A binder at this site on a peroxiredoxin from Nitrospirota faces a mixed chemical problem. Leucine, valine, proline and alanine lie close to several acidic side chains, on a surface built from helices, strands and loops. Covering nonpolar groups is generally favorable, but taking water away from nearby polar groups has a cost.

Target sequence: MPKPKFVIFAHNATYDKLHQVATLGMTAAAMGKEVIVVLLFWTIKKLADGRIDELDFPPEYAASADQVARLLKEKKVPKISEMFQDAKHVGSFRLIACSAGLEYMGVDGAAVEKNVDEVLGLPAILTLTADAETKLFI

Starting nanobody (VHH): QVQLQESGGGLVQPGGSLRLSCAASGSIFRIYPMGWYRQPPGKQREWVATIARKGSSYYADSVKGRFAISRDNAKNTVYLQMNDLKPEDTAVYYCNAERGGRDSWGQGTQVTVSS

Co-folded model of the target and the binder:
């Protein structure tokens, strides 16, 4: 009866990483999984700063960045924020921000809370995710 | 700085109940999940329960079904209702915001479960 949990701990906030978080999460939700995306540190900062859709890449791929940005536009690939919203329409999909380190990132806590389904500390996160069928760290 | 004041501890018999209170600063209460922790005699501090701002609650296995965490946002206060108390629940109880890492702790409130 309970849906299997599919958990993604999202650490890295470059576009390529967030694209994988969004596509894996949306696909798992469509397959009937309970998807929980736990945002950590840099992903929280990018979200709170209003930059979740920014097309930034790791330095080792900087030479390809302009070409990839053009292809994303040509192929009409949805923005990260749109993919998150679509995932919530497809199935069970929640964004949870980890409260550890918020003060060190200099982020506006209200901005974080408005843009996620819940803000939880690590004890609650570890309890919630302990029985997950799948745990990914991206 | 975080300002936290725990109260409501006392001596209670096994099977009894107590309700702990924690008053916290409004800015901390608004931003962070709030947690209860305890330190049994001669042991390290351990997590007991967490409540998120929106009211979701989470518990350590040892207290699940016996303890209930709640919050009053208007009063910036978190509560821990402790039922069916056992001698092993004897500890100093602390509240804190869940900010990750070592934070300032108040004096706590002593709960003693004894015949």
């Amino acid at each position: 009866m309970p849906k299997p949990k599919f958990v993604i701990f999202a650490h890295n906030a470059t576009y390529d990483k967030l694209h994988q978080v969004a596509t894996l999460g949306m696909t798992a939700a469509a397959m009937g999984k309970e998807v929980i995306v736990v945002l950590l540190f840099w992903t929280i900062k990018k979200l709170a700063d209003g930059r979740i859709d920014e097309l930034d890449f790791p330095p080792e791929y900087a030479a390809s960045a302009d070409q990839v940005a053009r292809l994303l536009k040509e192929k009409k690939v949805p923005k990260i924020s749109e993919m998150f919203q679509d995932a919530k329409h497809v199935g069970s999909f929640r964004l949870i921000a980890c409260s550890a380190g918020l003060e060190y990132m200099g982020v506006d806590g209200a901005a974080v809370e408005k843009n996620v389904d819940e803000v939880l500390g690590l004890p609650a996160i570890l309890t919630l995710t302990a029985d997950a069928e799948t745990k990914l760290f991206i | 700085q975080v300002q936290l004041q725990e109260s409501g501890g006392g001596l209670v018999q096994p099977g009894g109940s107590l309700r702990l209170s924690c008053a916290a600063s409004g800015s901390i209460f608004r931003i962070y999940p709030m947690g209860w922790y305890r330190q049994p005699p001669g042991k390290q501090r351990e997590w007991v329960a967490t409540i998120a701002r929106k009211g979701s609650s989470y518990y350590a296995d040892s207290v699940k079904g016996r303890f209930a965490i709640s919050r009053d946002n208007a009063k910036n206060t978190v509560y821990l209702q402790m039922n069916d108390l056992k001698p092993e629940d004897t500890a100093v109880y602390y509240c804190n915001a869940e900010r990750g890492g070592r934070d300032s702790w108040g004096q706590g409130t002593q709960v003693t479960v004894s015949s």

Residues are numbered sequentially along each chain, not by an antibody scheme. All structures and binding outcomes here are predictions drawn from modeled interfaces, not measurements. The starting nanobody meets the target with its three binding loops, CDR1 to CDR3, and with framework residue W47. Each trial mutates the working design, meaning the best one so far, and is compared with it.

## Trial 1: CDR2

The mutations are K54->Y + Y58->A. Binder K54 only grazes target E113, V116 and D117, while Y58 rests against target L120 and A124.

By the model, the variant is far less likely to bind, and it is dropped. No reliable pose emerges, so its contacts are unknown. Removing an aromatic ring from a nonpolar patch is a plausible cost, though the new tyrosine at 54 may contribute.

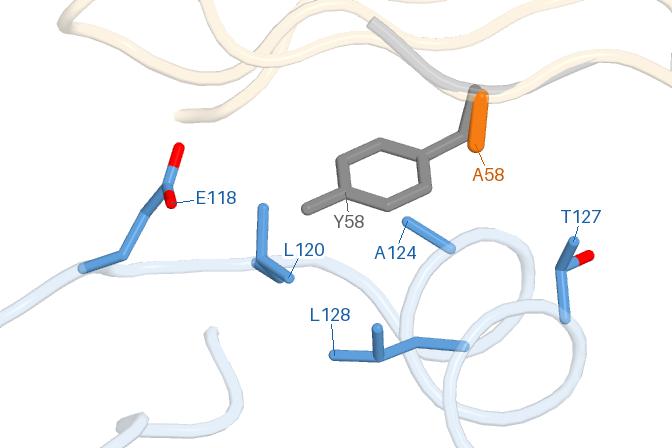
Y58->A laid onto the earlier pose near target L120 and A124, with the old side chain gray, the new one orange and target residues blue. Only one of the repeated predictions is pictured each time, with dashes for its possible hydrogen bonds; the text counts only contacts that most of the models share.

## Trial 2: CDR1 and CDR3

In P33->Y + E98->T, the outgoing proline lies against target S99, V119 and L120. The glutamate touches target G121 and P123 and has a backbone hydrogen bond to target S99.

The pair scores far below the working design, and the model cannot place it with confidence. Tyrosine may be too large for the proline's space, or threonine too short to cover what glutamate covers.

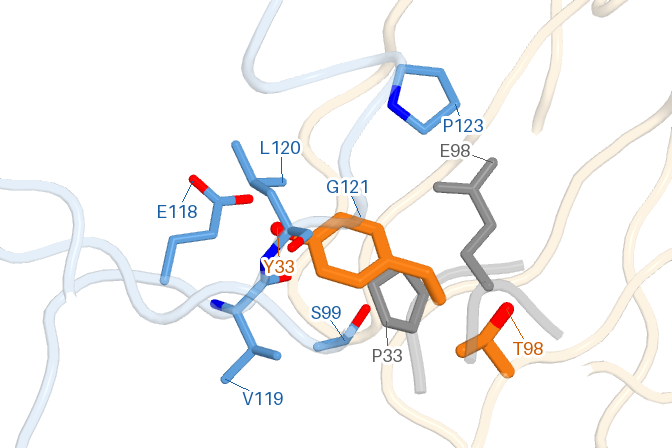
P33->Y + E98->T laid onto the earlier pose, beside target S99, V119, L120 and P123.

## Trial 3: CDR1 and CDR3

Y32->D + E98->M replaces a ring that leans on target S99 and L102, along with the glutamate over target G121 and P123.

The change is predicted to be very harmful and leaves no dependable pose. Aspartate at 32 gives up the ring and could be repelled by target E103, but its effect cannot be separated from the methionine's.

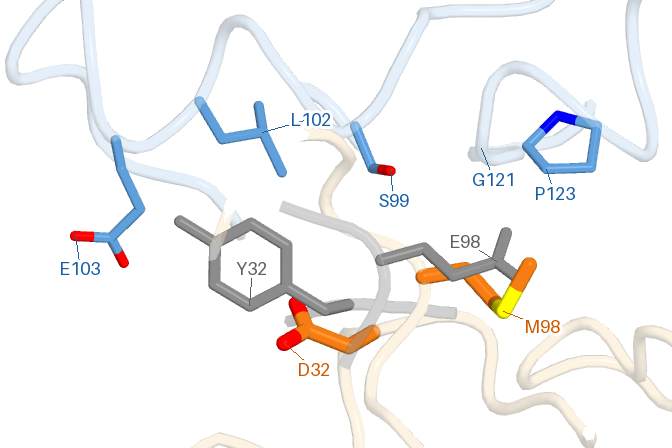
Y32->D + E98->M with target S99, L102, E103, G121 and P123.

## Trial 4: CDR2

Next comes A52->N + Y59->L. Binder A52 sits against target E118, and Y59 just brushes target T127.

This variant scores below the working design. Its placement is uncertain, so any reason is tentative: asparagine may need more room than the alanine methyl group occupies beside the target strand.

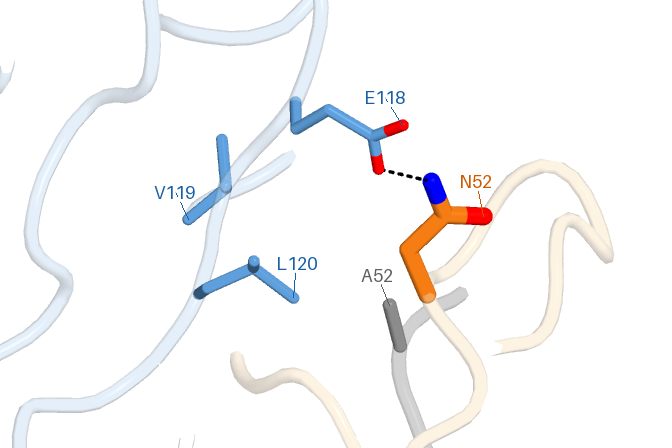
A52->N beside target E118, V119 and L120.

## Trial 5: CDR1 and CDR2

P33->W + A52->V alters two residues facing the same strand. The proline contacts target V119 and L120 as well as S99, and the alanine contacts target E118.

The model finds binding much less likely and settles on no clear pose. Both substitutions add bulk, which suggests crowding at one position or both. The starting sequence remains the working design.

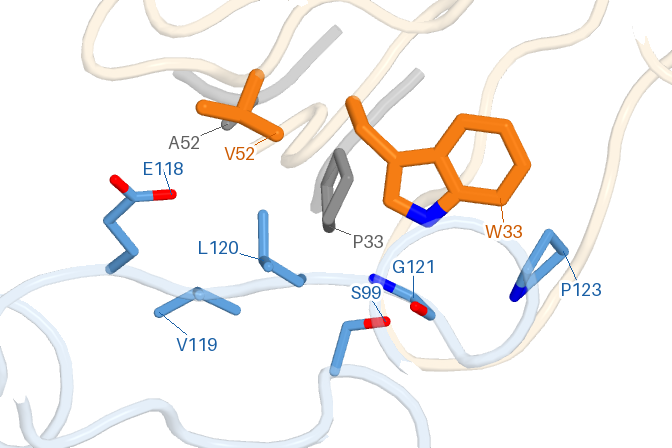
P33->W + A52->V with target S99, E118, V119 and L120.

## Trial 6: CDR1 and CDR2

Y32->F + R53->F takes the hydroxyl off the ring touching target S99 and L102, and replaces an arginine that forms a salt bridge with target E113.

The pair is predicted to be harmless, scoring about level, and is not carried forward. F32 keeps the ring's contacts and adds target E103, F53 finds no lasting partner, and binder I31 meets target G109. Either the salt bridge from 53 is worth little or the new contacts offset its loss.

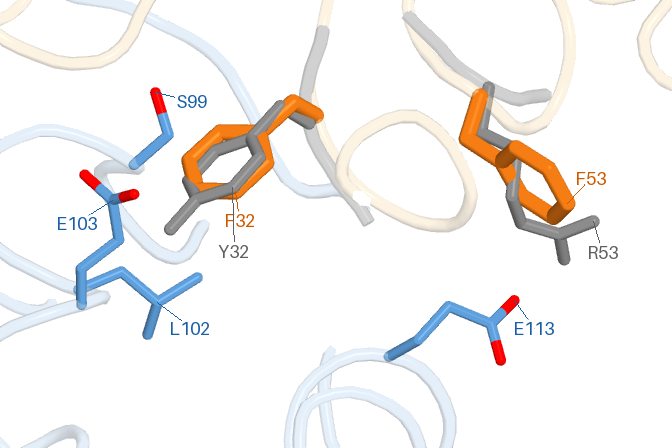
Y32->F + R53->F with target S99, L102, E103 and E113.

## Trial 7: CDR2

The mutations are T50->G + R53->D. Binder T50 touches target A124, and R53 pairs with target E113.

The variant scores far above the working design and replaces it. G50 has no stable contact, but D53 lies against target V119 and hydrogen bonds to its backbone, including a main chain to main chain bond. Binder K54 bonds to the backbone of target E113, while I31 reaches target G109 and W47 reaches target A124.

The loop appears to fit the strand more closely, which may outweigh placing D53 near the like charge of target E113. Either mutation could enable that fit.

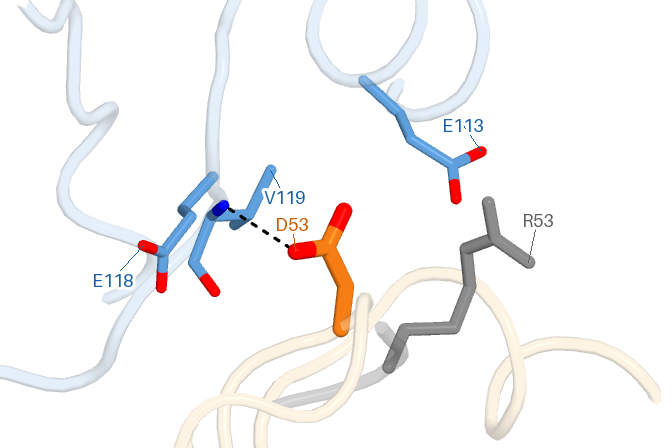
R53->D beside target E113, E118 and V119.

## Trial 8: CDR2

D53->R + S57->T restores arginine in place of the aspartate bonded to target V119. Binder S57 has no regular partner.

The result is less likely to bind, by the model. R53 regains its salt bridge with target E113, but the V119 bonds disappear. So do the binder's contacts from W47 to target T127, A52 to target E118 and K54 to the target E113 backbone. Since T57 also has no steady contact, position 53 is the likelier cause, with backbone pairing apparently worth more than this salt bridge.

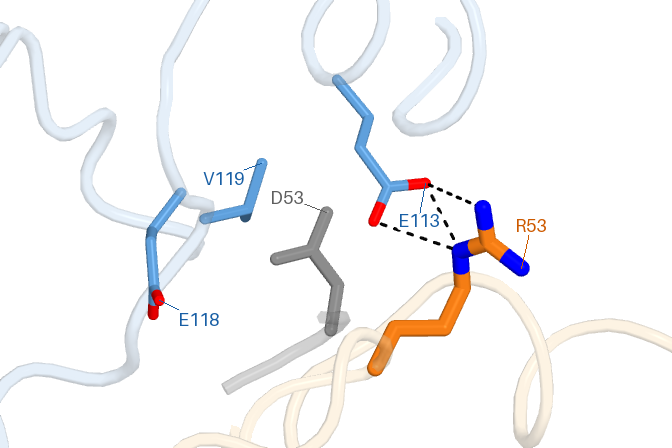
D53->R with target E113, E118 and V119.

## Trial 9: CDR2 and CDR3

D53->V + R102->L exchanges the same aspartate, together with an arginine that skims target E103 and Y104.

The mutations are predicted to be harmful. V53 still touches target V119 and keeps the main chain pairing, and binder L102 settles against target E103 and Y104. However, the other bond to the V119 backbone is gone, as is binder K54's bond to the backbone of target D117. Valine's side chain cannot hydrogen bond, and the added packing seems not to compensate.

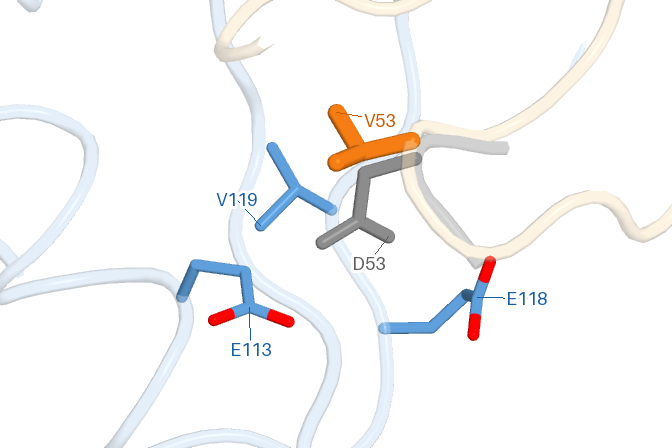
D53->V next to target E113, E118 and V119.

## Trial 10: CDR1 and CDR2

In I31->R + S56->G, the old isoleucine contacts target G109 and the old serine hydrogen bonds to target E118.

By the model, this variant is more likely to bind, and it becomes the working design. R31 forms a salt bridge with target E113, while G56 hardly reaches E118. Binder D53 now also touches both glutamates, and Y32 bonds to the backbone of target S99. In exchange, Y32 leaves target L102, and backbone bonds from binder K54 to target D117 and binder G100 to target Y104 are lost.

R31 may ease the repulsion between binder D53 and target E113, although glycine's flexibility could also help.

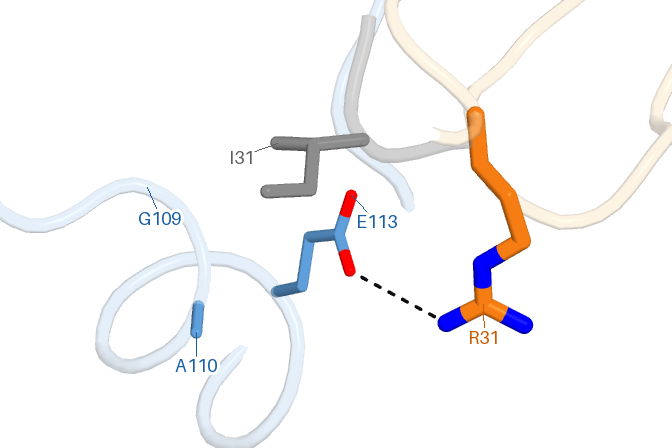
I31->R with target G109, A110 and E113.

## Trial 11: CDR1 and CDR2

F29->Y + Y58->F adds a hydroxyl to one ring and removes it from another. Binder F29 has no persistent contact. Y58 by now hydrogen bonds to target R94 and E118 and lies against E118, L120, A124 and L128.

The variant scores far below the working design. F58 keeps the nonpolar contacts but loses the hydrogen bonds, and Y29 meets target L102 and G109. Binder R99 still touches target E103 without its salt bridge, and A52 leaves target E118. The missing hydroxyl at 58 is a likely cause, though Y29 may also shift the fit.

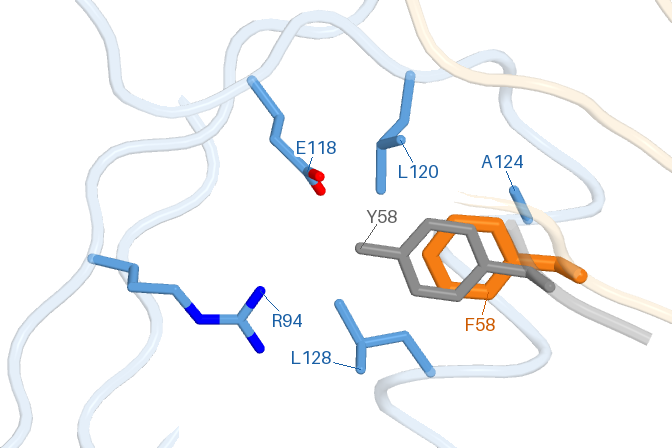
Y58->F among target R94, E118, L120, A124 and L128.

## Trial 12: CDR2

D53->A + K54->Y changes neighbors that both bond to the target backbone, D53 at target V119 and K54 at target E113 and V116.

Predicted harm is large, and no trustworthy pose results. The pair may disrupt the loop's hydrogen bonding. Tyrosine at 54 also appears in trial 1, but neither trial isolates it.

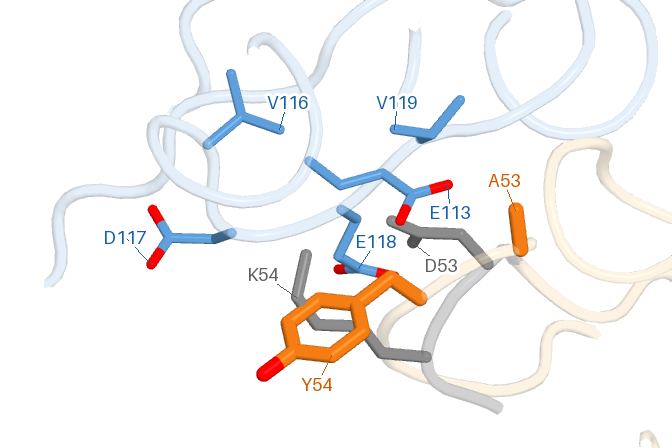
D53->A + K54->Y with target E113, V116, D117 and V119.

## Trial 13: CDR1 and CDR2

R31->I + D53->R returns two positions to their starting residues. Beforehand, R31 pairs with target E113 and D53 bonds to target V119.

Binding becomes far less likely in the model. I31 only grazes target L102, and R53 takes over the E113 salt bridge without the V119 bonds. Binder Y32 and K54 lose their bonds to the backbone of target S99 and V116, respectively. It appears to matter which position supplies the positive charge.

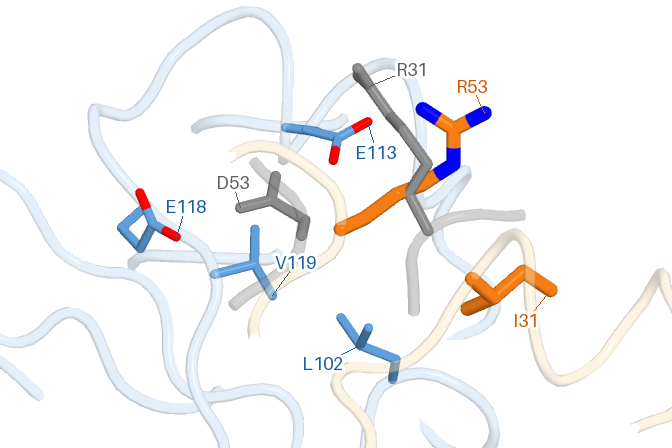
R31->I + D53->R with target L102, E113, E118 and V119.

## Trial 14: CDR1 and CDR3

With R31->K + E98->Y, the residues replaced are the salt bridge partner of target E113 and the glutamate contacting target S99, G121 and P123.

The pair is predicted to be very harmful. K31 touches target E113 without a salt bridge, whereas Y98 reproduces the glutamate's contacts. Binder D53 no longer rests on target E113, and Y58 loses its bond to target R94. Lysine may lack arginine's reach and geometry here, though tyrosine's bulk could also disturb the interface.

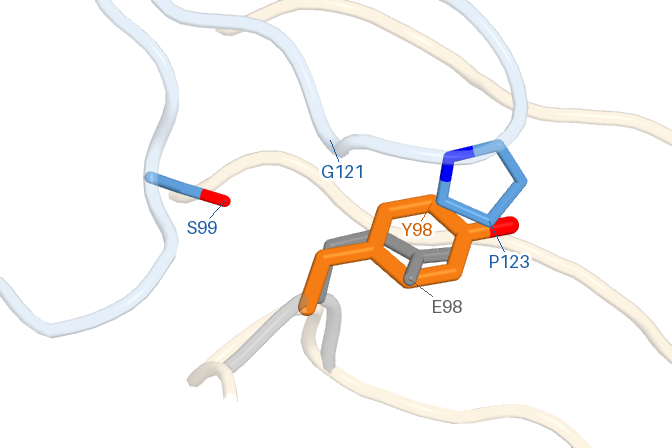
E98->Y beside target S99, G121 and P123.

## Trial 15: CDR1

The mutations are F29->L + R30->G. Binder F29 has no consistent partner, and R30 makes only glancing contact with target E113.

The variant scores about level with the working design, which is retained. Neither new residue holds a contact, suggesting that the original side chains add little to the modeled interface.

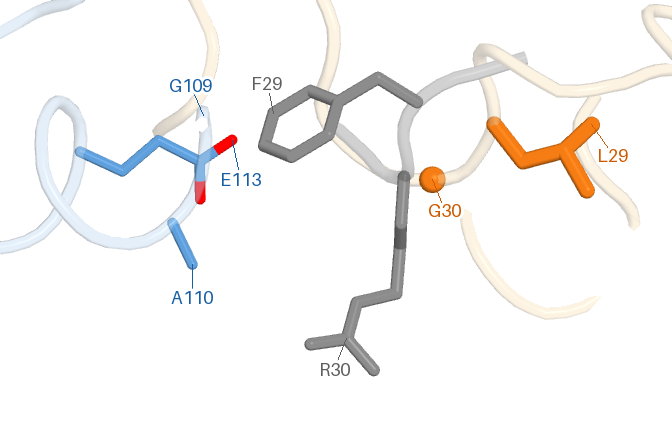
F29->L + R30->G with target G109, A110 and E113.

## Trial 16: CDR3

R99->L + G100->R moves an arginine one step along the loop. Binder R99 forms a salt bridge with target E103, and G100 lightly touches target A100.

The model rates this variant less likely to bind. L99 rests against target E103 and pairs backbones with target G101. R100 touches target A100 and makes a backbone hydrogen bond to target Y104, while binder Y58 stops packing against target E118. The new contacts probably fail to repay the lost charge pair.

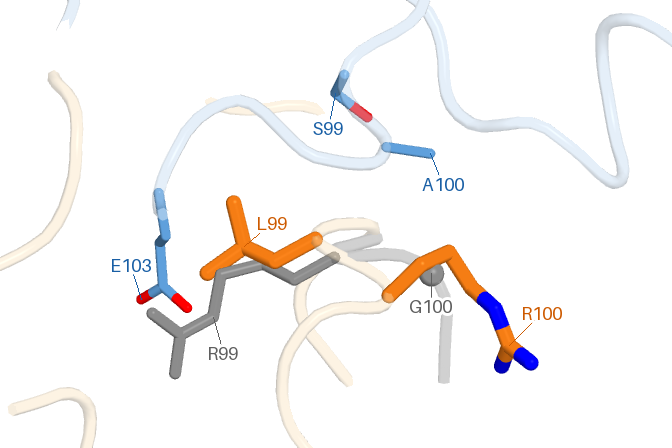
R99->L + G100->R near target S99, A100 and E103.

## Trial 17: CDR2 and CDR3

A52->P + E98->Y replaces the alanine against target E118 and the glutamate at target S99, G121 and P123.

It scores far below the working design. The nanobody adopts a different pose, with P52 on target V90 and Y98 on target G91 and S92, bonded to the backbone of target F93. Because Y98 keeps the original contacts in trial 14, proline's backbone constraint, alone or with the tyrosine, may drive the move.

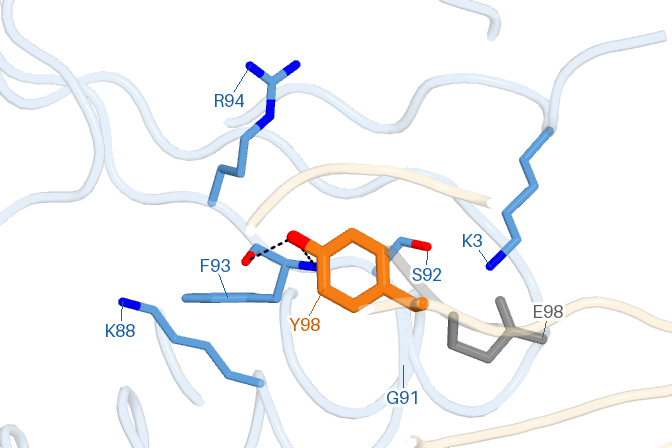
E98->Y with the old binder laid onto the new pose, near target G91, S92 and F93.

## Trial 18: CDR2

In A52->Y + Y58->K, both outgoing residues touch target E118. Y58 also bonds to target R94 and covers target L120, A124 and L128.

The combination is predicted to be strongly harmful, with no convincing pose. A ring at 52 may crowd the strand, and lysine at 58 would put a charge on a largely nonpolar patch.

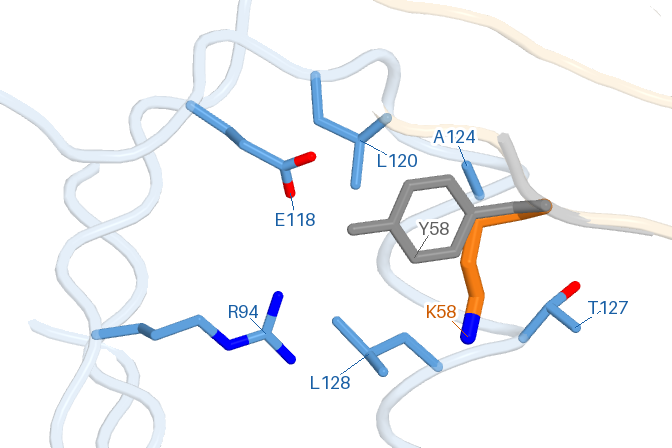
Y58->K laid onto the earlier pose, among target R94, E118, L120, A124 and L128.

## What the predictions favor

The best design overall is that of trial 10. It carries I31->R + T50->G + R53->D + S56->G, scores far above the start and has a confidently modeled interface.

Final sequence: QVQLQESGGGLVQPGGSLRLSCAASGSIFRRYPMGWYRQPPGKQREWVAGIADKGGSYYADSVKGRFAISRDNAKNTVYLQMNDLKPEDTAVYYCNAERGGRDSWGQGTQVTVSS

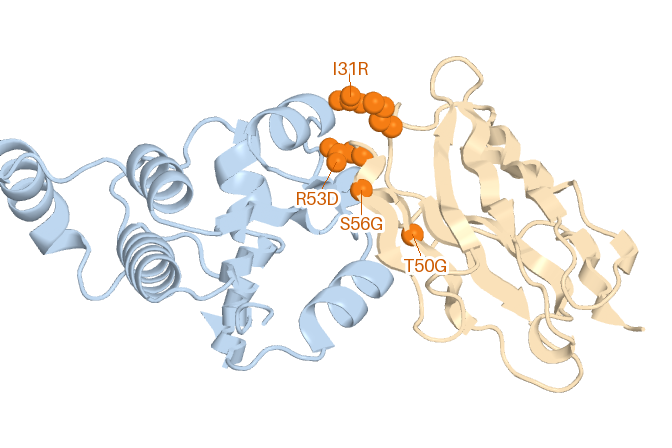
The whole final complex, with the target pale blue, the binder pale orange and side chains that differ from the start as orange spheres.

Because mutations come in pairs, preferences at single positions are inferences. The predictions favor a CDR2 that hydrogen bonds to the target backbone, with aspartate at 53 against target V119 and lysine at 54 reaching target E113 and V116. They favor arginines at binder 31 and 99 to pair with target E113 and E103. Glycines at 50 and 56 accompany the gains, but their own contributions are unknown.

On the nonpolar surface, the model prefers tyrosine at binder 58, whose ring covers target L120, A124 and L128 while its hydroxyl can serve target R94 and E118. Binder W47 and E98 flank target P123. Positions 33 and 52 seem to need compact residues, proline and alanine respectively, and position 32 appears to accept tyrosine or phenylalanine.

The predictions argue against adding bulk at binder 33 or 52, removing the ring or hydroxyl at 58, and giving up the salt bridges from 31 and 99. They also disfavor matching charges at the expense of backbone hydrogen bonds: target E113 is better met from binder position 31, leaving 53 free to pair with the strand.